Substitutions in a nanobody against a Flavobacteriaceae monooxygenase

The target was an antibiotic biosynthesis monooxygenase from Flavobacteriaceae.

Target sequence: MGLSNCETNKENELLDRISKLENEGQLVVQIAELVIDPNKLEAYTVLLQEGIKASVEIEPGVLSLYAMADKEQPNKITVVEIYAGMAAYESHITSPHFLKYKNGTLAMVESLVLTRTIPIIFAAKSN

Starting nanobody, numbered sequentially along the chain: DVQLQASGGGSVQAGGSLRLSCVASQNVDDFDNIGWYRQVPGSQRERVALITKVGIEYAGSVEGRFTISRDNAKNSIYLQMNNLKPEDSAVYYCRAIKRNTYWGQGTQVTVSS

Structure prediction before any mutation:
């Protein structure tokens, strides 16, 4: 029985999955651009963080959710979203944790633009 | 795409009433939020009233005087404006959010003393 596996081999499996889905054109990559009511920004951020953490933990098809605020206007928020495919995206937007975020923030959002994109590259430092 | 058509503006004396209408190109319940904003020249647009699936919001300055409502059969929302004051004079806009943000053209409300 050759049972010698190392942790680095298991960690590379996620990176390999992203590359395979990208090469096969299956990824759904979306950019959300939001403007949030500045008086509600703190409450919004809590709901956004909770929703993102739950999504990545619970949904194997949610590959990456990175949220960031404009440094000069912190109520202008960008979220980069990577899903394993359309089925994963559709499951995500109907999940209880997404709906908690969505329904809790409906009145806080002053502007929303969602853009589907074609990825050029995904790279991250291994260490 | 989404289109919004606002109407019902006009001139009225203080204490009077007006009703604004906004007709959407799709069912009102399809939006994350939909509502009314207003703008006085030289100022930013400000929220007046908003409908979401979880409730209705009003600006403090209009609460108790204005009522937002919807009629899904007509793809419409309304703003009933009662006890109008000169400071309510503005261009009123309908706005909806779905995948993007959509604005109707404005309708002028003028309240004279």
């Amino acid at each position: 029985m050759g049972l010698s596996n190392c942790e680095t081999n298991k960690e590379n499996e996620l990176l390999d999955r992203i590359s395979k889905l990208e090469n096969e054109g299956q990824l759904v990559v979306q950019i959300a651009e939001l403007v949030i009511d500045p008086n509600k920004l703190e409450a919004y951020t809590v709901l956004l963080q909770e929703g993102i953490k739950a999504s990545v933990e619970i949904e194997p098809g949610v590959l990456s959710l990175y949220a960031m605020a404009d440094k000069e206007q912190p109520n202008k928020i960008t979220v980069v979203e990577i899903y394993a495919g359309m089925a994963a995206y559709e499951s995500h937007i109907t999940s209880p944790h997404f709906l908690k975020y969505k329904n809790g923030t409906l009145a806080m959002v002053e502007s929303l633009v969602l853009t589907r994109t074609i990825p050029i590259i995904f790279a991250a430092k291994s260490n | 795409d989404v289109q919004l058509q606002a109407s019902g503006g006009g001139s009225v004396q203080a204490g009077g009433s007006l009703r604004l209408s906004c007709v959407a190109s799709q069912n009102v319940d399809d939006f994350d939020n939909i509502g009314w904003y207003r703008q006085v020249p030289g100022s930013q647009r400000e929220r007046v009233a908003l409908i979401t699936k979880v409730g209705i919001e009003y600006a403090g300055s209009v609460e108790g005087r204005f009522t937002i409502s919807r009629d899904n059969a007509k793809n419409s929302i309304y703003l009933q404006m009662n006890n109008l004051k000169p400071e309510d004079s503005a261009v009123y806009y309908c706005r909806a959010i779905k995948r993007n943000t959509y604005w109707g053209q404005g309708t002028q409300v003028t309240v004279s003393s």

Every structure and effect described here was computed, and none rests on a binding measurement.

The first mutant, Arg95Asn in CDR3, was predicted to destabilize the complex severely. In the parent, Arg95 made a salt bridge with the target's Glu110 and hydrogen-bonded to its backbone. The mutant could not be placed reliably on the target. Asparagine is short and neutral, so it probably supplied neither the reach nor the charge that this acidic site calls for.

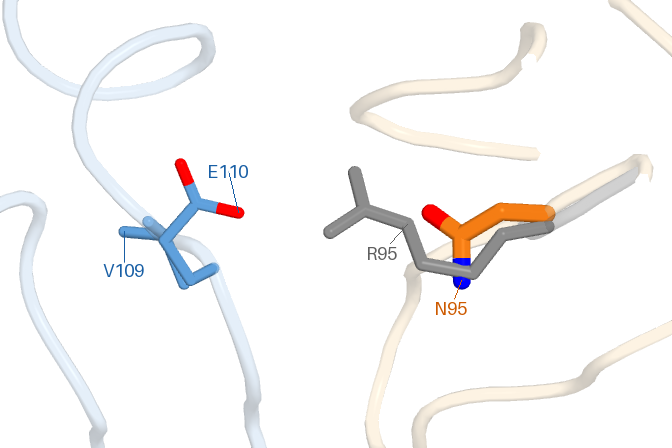
Arg95Asn laid onto the parent's pose near target Val109 and Glu110, with the old side chain gray, the new one orange and the target's residues blue. Throughout, dashed lines are the polar contacts of just the one model drawn; the text counts only contacts that most of the models share.

Arg99Gln, also in CDR3, was expected to reduce affinity. Arg99 hydrogen-bonded to the target's Gln30, packed against Leu114 and paired with it backbone to backbone, although it lay near the like-charged Arg116. Glutamine kept only the packing, and the binder's Ile97 lost its contact with target Ser111. Relieving the charge repulsion apparently did not make up for these losses.

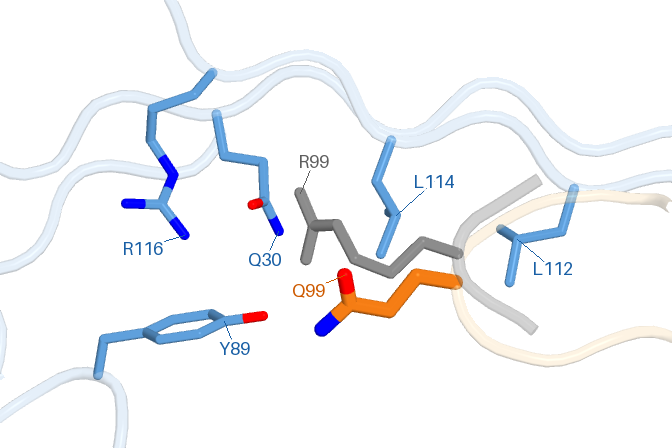
Arg99Gln with target Gln30, Tyr89, Leu112, Leu114 and Arg116.

With Asn33His in CDR1, computed binding went down sharply. Asn33 had hydrogen-bonded to the backbone of Leu106, in a target helix, whereas histidine left the binding mode uncertain. Its ring can also form hydrogen bonds, but may have been too bulky to make this one.

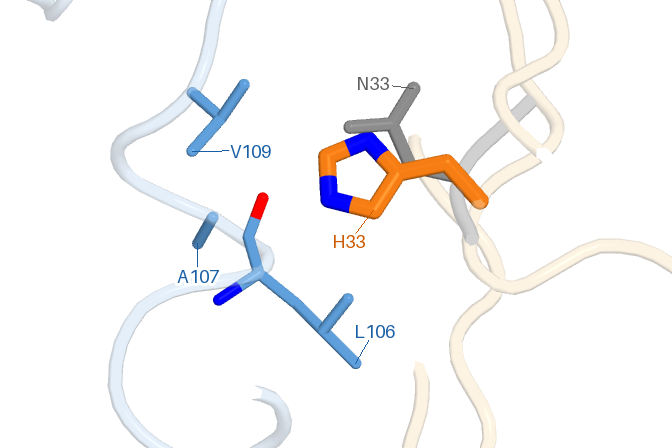
Asn33His with target Leu106, Ala107 and Val109.

Leu50Lys in CDR2 was expected to reduce affinity greatly. Leu50 rested against Ala107 of the same helix, and no dependable complex emerged with lysine. An alanine methyl group offers nothing to compensate a charge drawn out of water, which may explain the cost.

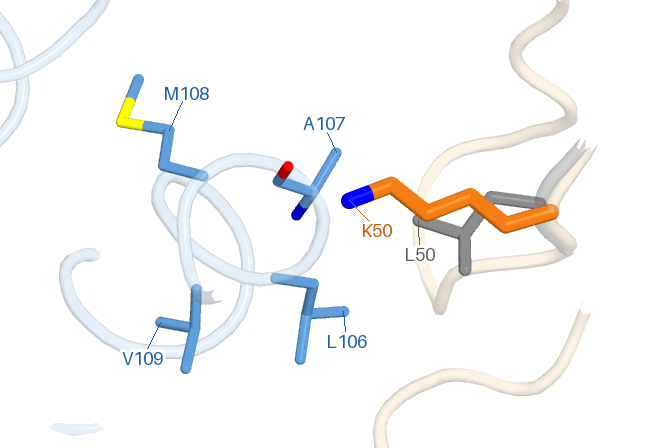
Leu50Lys laid onto the parent's pose near target Leu106, Ala107, Met108 and Val109.

Ile97Val in CDR3 was predicted to be strongly destabilizing. Ile97 packed against the target's Val109, Ser111 and Leu112, where a loop runs into a strand. Valine is only one carbon smaller, yet the mutant had no well-defined position on the target. That carbon may have been needed to fill the space between these residues.

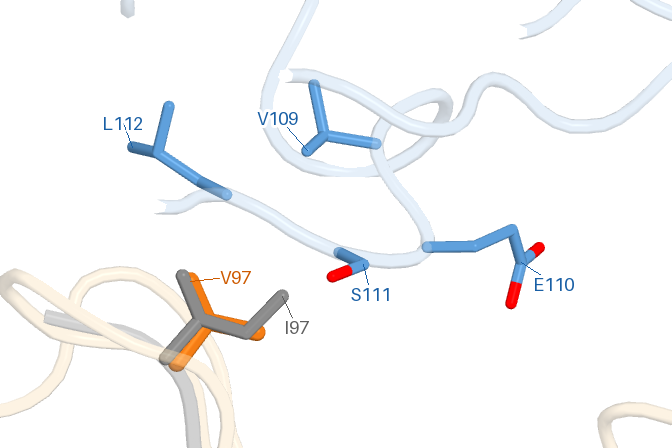
Ile97Val with target Val109, Glu110, Ser111 and Leu112.

Computed binding went down with Thr52Ser in CDR2. Threonine touched both Leu106 and Ala107 on the target helix, while serine touched only Leu106. Serine keeps the hydroxyl but lacks the methyl group, so a little nonpolar packing was probably what went missing.

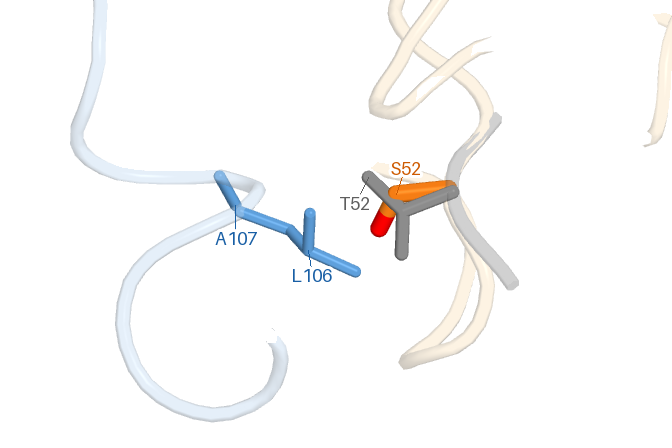
Thr52Ser with target Leu106 and Ala107.

Asn100Ser in CDR3 was expected to enhance affinity, and this mutant became the parent. Asparagine had only grazed the target's Leu112, Val113 and Leu114, and serine grazed just the first two. No new contact accounted for the gain. Perhaps a smaller side chain let its neighbours in the binder, Arg99 and Thr101, settle more easily along the target strand.

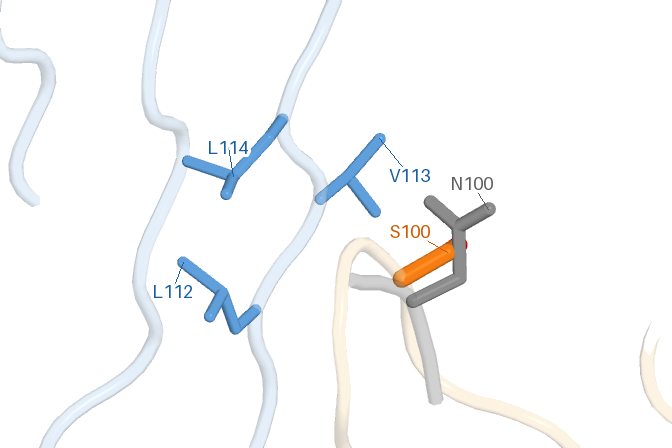
Asn100Ser with target Leu112, Val113 and Leu114.

Ile97Tyr was predicted to destabilize the complex markedly. Isoleucine's packing against target Val109, Ser111 and Leu112 gave way to a model too uncertain to interpret. Taken with the valine result, this suggested a closely fitted site, with too little room for an aromatic ring and a penalty for underfilling.

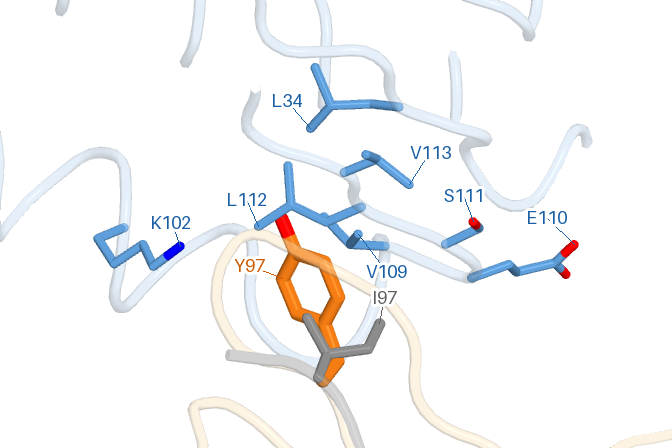
Ile97Tyr laid onto the parent's pose near target Leu34, Lys102 and Val109 through Val113.

For Arg99Gly, computed binding fell steeply. No trustworthy arrangement of the two proteins was found. Glycine has no side chain to reach target Gln30 or cover Leu114 as arginine did, and its flexibility may also have loosened the backbone pairing.

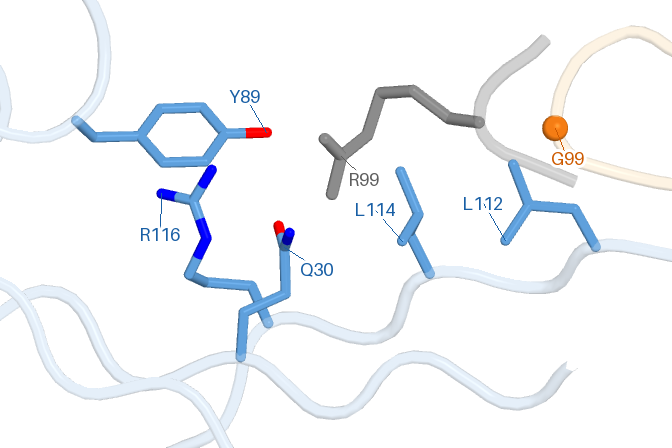
Arg99Gly with target Gln30, Tyr89, Leu112, Leu114 and Arg116.

Leu50Ile was predicted to stabilize the complex, and it was carried forward alongside Ser100. Both isomers packed against the target's Ala107, so the contacts alone did not explain the improvement. Isoleucine branches closer to the backbone, which may have presented a better-fitting nonpolar surface to the helix.

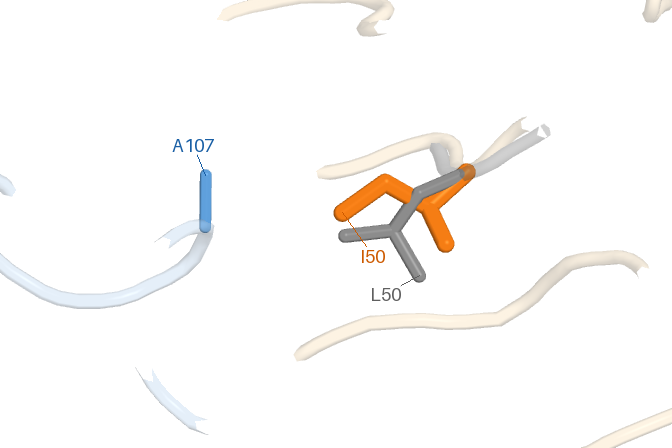
Leu50Ile with target Ala107.

A large drop in affinity was expected for Arg99Ile, and the nanobody's placement became unreliable. Isoleucine might seem a good partner for the target's Leu114, but it cannot hydrogen-bond to Gln30 and is much shorter than arginine. Nonpolar character alone did not appear sufficient here.

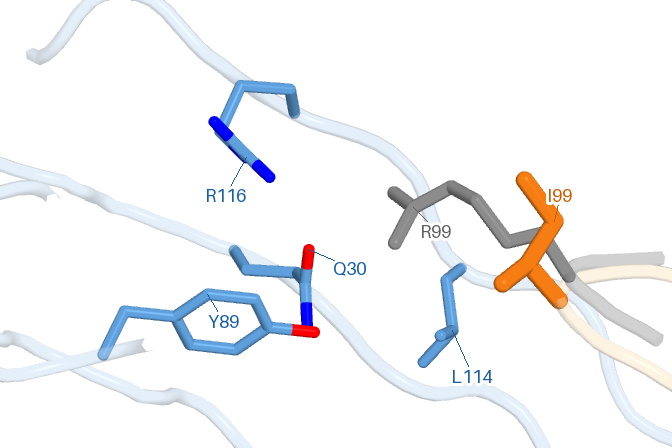
Arg99Ile with target Gln30, Tyr89, Leu114 and Arg116.

Val54Pro in CDR2 sent computed binding far down. Valine packed against Asn103 and Leu106 of the target helix, while proline made only glancing contact with them. Proline also restricts the backbone, so it may have reshaped the loop as well as thinning the packing.

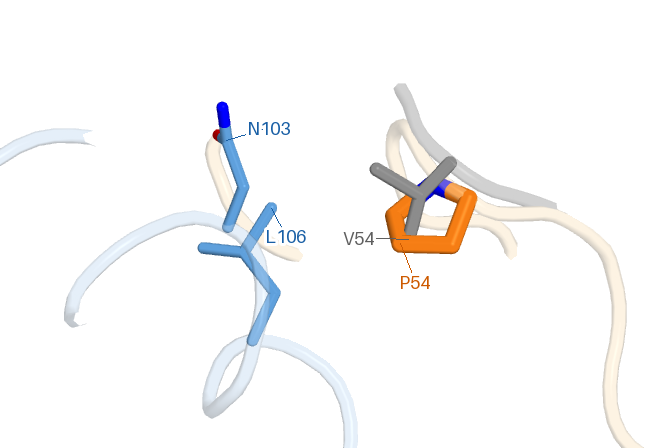
Val54Pro with target Asn103 and Leu106.

Ile50Met was predicted to destabilize the complex substantially. Methionine still lay against target Ala107, so no lost contact explained the change. Its long, flexible side chain may have fitted less snugly than the compact, branched isoleucine and leucine.

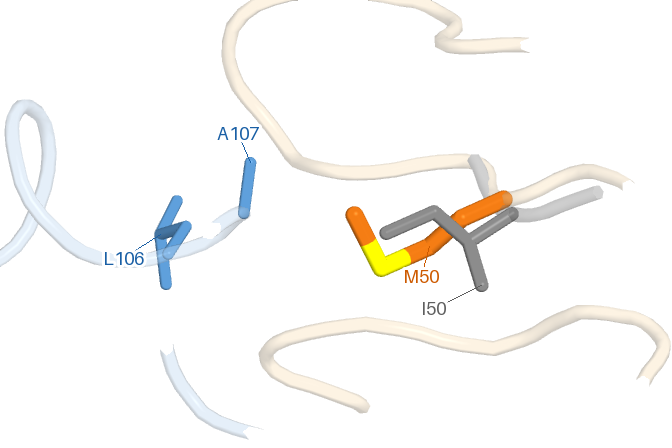
Ile50Met with target Leu106 and Ala107.

Arg99Ser was expected to reduce affinity by a wide margin. Serine preserved the backbone pairing with target Leu114, but lost the packing against it and the hydrogen bond to Gln30. Every replacement for arginine had now removed the like charge near Arg116, and none had helped. Glutamine, the longest, cost least, suggesting that reach and a polar tip mattered more than that repulsion.

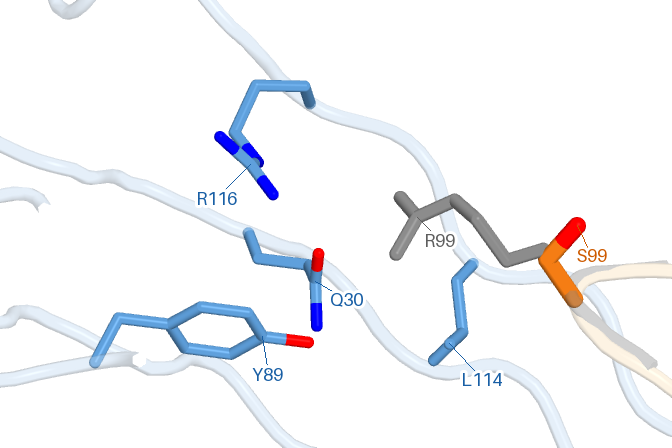
Arg99Ser with target Gln30, Tyr89, Leu114 and Arg116.

Ser100Asn restored the original residue, now in the presence of Ile50, and computed binding went down sharply. Whereas serine only brushed target Leu112 and Val113, asparagine packed against Val113 and hydrogen-bonded to the backbone of Leu114. The added contacts did not explain the loss, but its direction agreed with the earlier preference for serine.

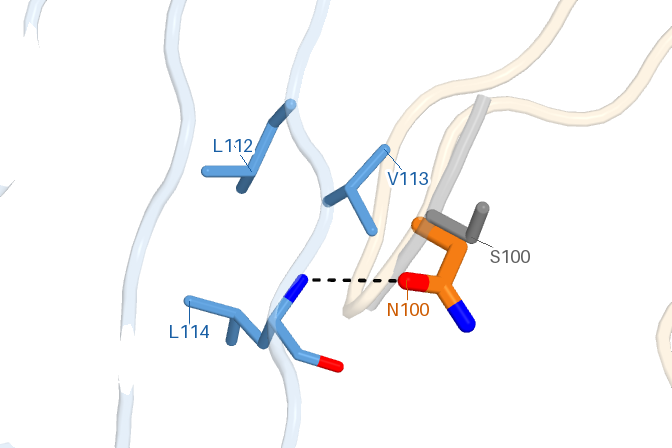
Ser100Asn with target Leu112, Val113 and Leu114.

Thr101Leu in CDR3 was predicted to be heavily destabilizing. Thr101 hydrogen-bonded to the target's Ser111 and to the backbone of Leu112, and also paired with Leu112 through its own backbone. With leucine, no convincing complex was obtained. Losing the hydroxyl and adding bulk probably disrupted this close polar fit along the strand.

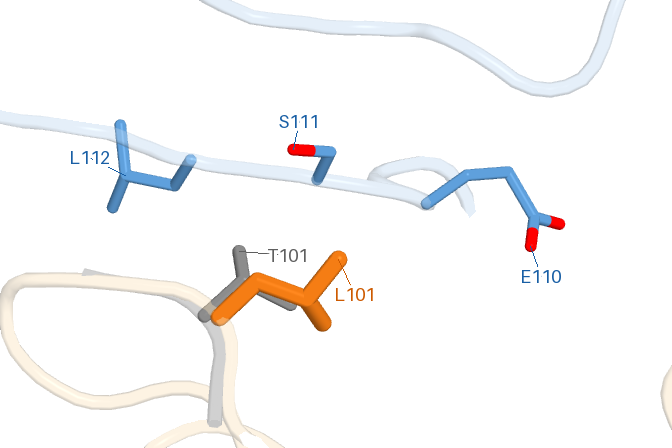
Thr101Leu with target Glu110, Ser111 and Leu112.

Ser100Trp was expected to reduce affinity considerably. Tryptophan packed against target Val113, which serine had hardly reached. As with asparagine, more contact came with a poorer prediction, consistent with the idea that larger side chains here disturb the way CDR3 lies along the strand.

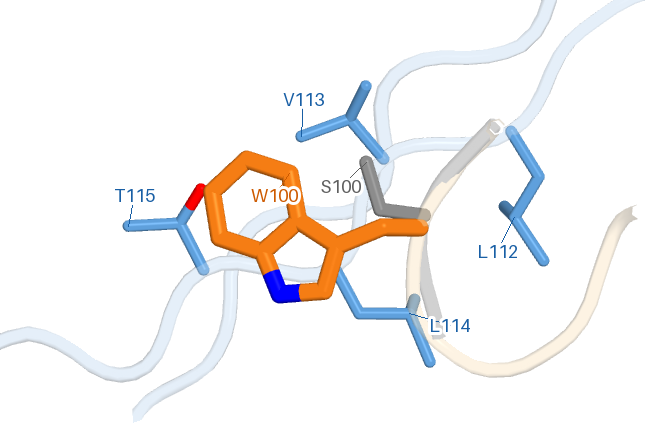
Ser100Trp with target Leu112, Val113, Leu114 and Thr115.

The best design overall was therefore Leu50Ile + Asn100Ser. It had a confidently modelled interface and was expected to bind far better than the starting nanobody.

Final sequence: DVQLQASGGGSVQAGGSLRLSCVASQNVDDFDNIGWYRQVPGSQRERVAIITKVGIEYAGSVEGRFTISRDNAKNSIYLQMNNLKPEDSAVYYCRAIKRSTYWGQGTQVTVSS

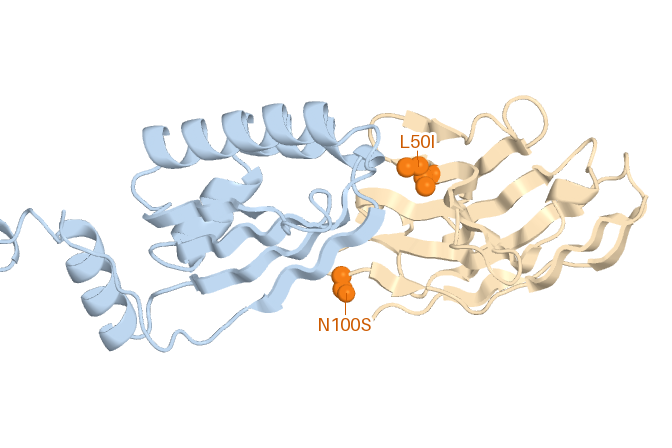
The whole final complex, with the target pale blue, the binder pale orange and the side chains that differ from the start as orange spheres.

The predictions favor a binder that holds both the target's helix around Leu106 and the strand that follows it. Against the helix, they favor compact, branched side chains: Ile50 on Ala107, Thr52 on Leu106, and Val54 on Asn103 and Leu106, with a small amide at binder position 33 to bond to the target backbone.

Along the strand, they favor binder Ile97 against Val109, Ser111 and Leu112, the long Arg99 reaching Gln30 and Leu114, a small serine at 100, and the hydroxyl of Thr101 beside Ser111 and Leu112. Arginine is preferred at binder position 95, although the final model kept only its bond to the backbone of target Glu110. Binder Tyr37 and Arg47 also engaged Glu110, while Asp32 and Glu57 formed salt bridges with target Lys102 and Lys40, but those binder positions were never varied.

In the binder, the predictions argue against a charged or long, flexible side chain at 50, proline at 54, a smaller or aromatic residue at 97, trimming the side chains at 52, 95 or 99, and added bulk at 33, 100 or 101.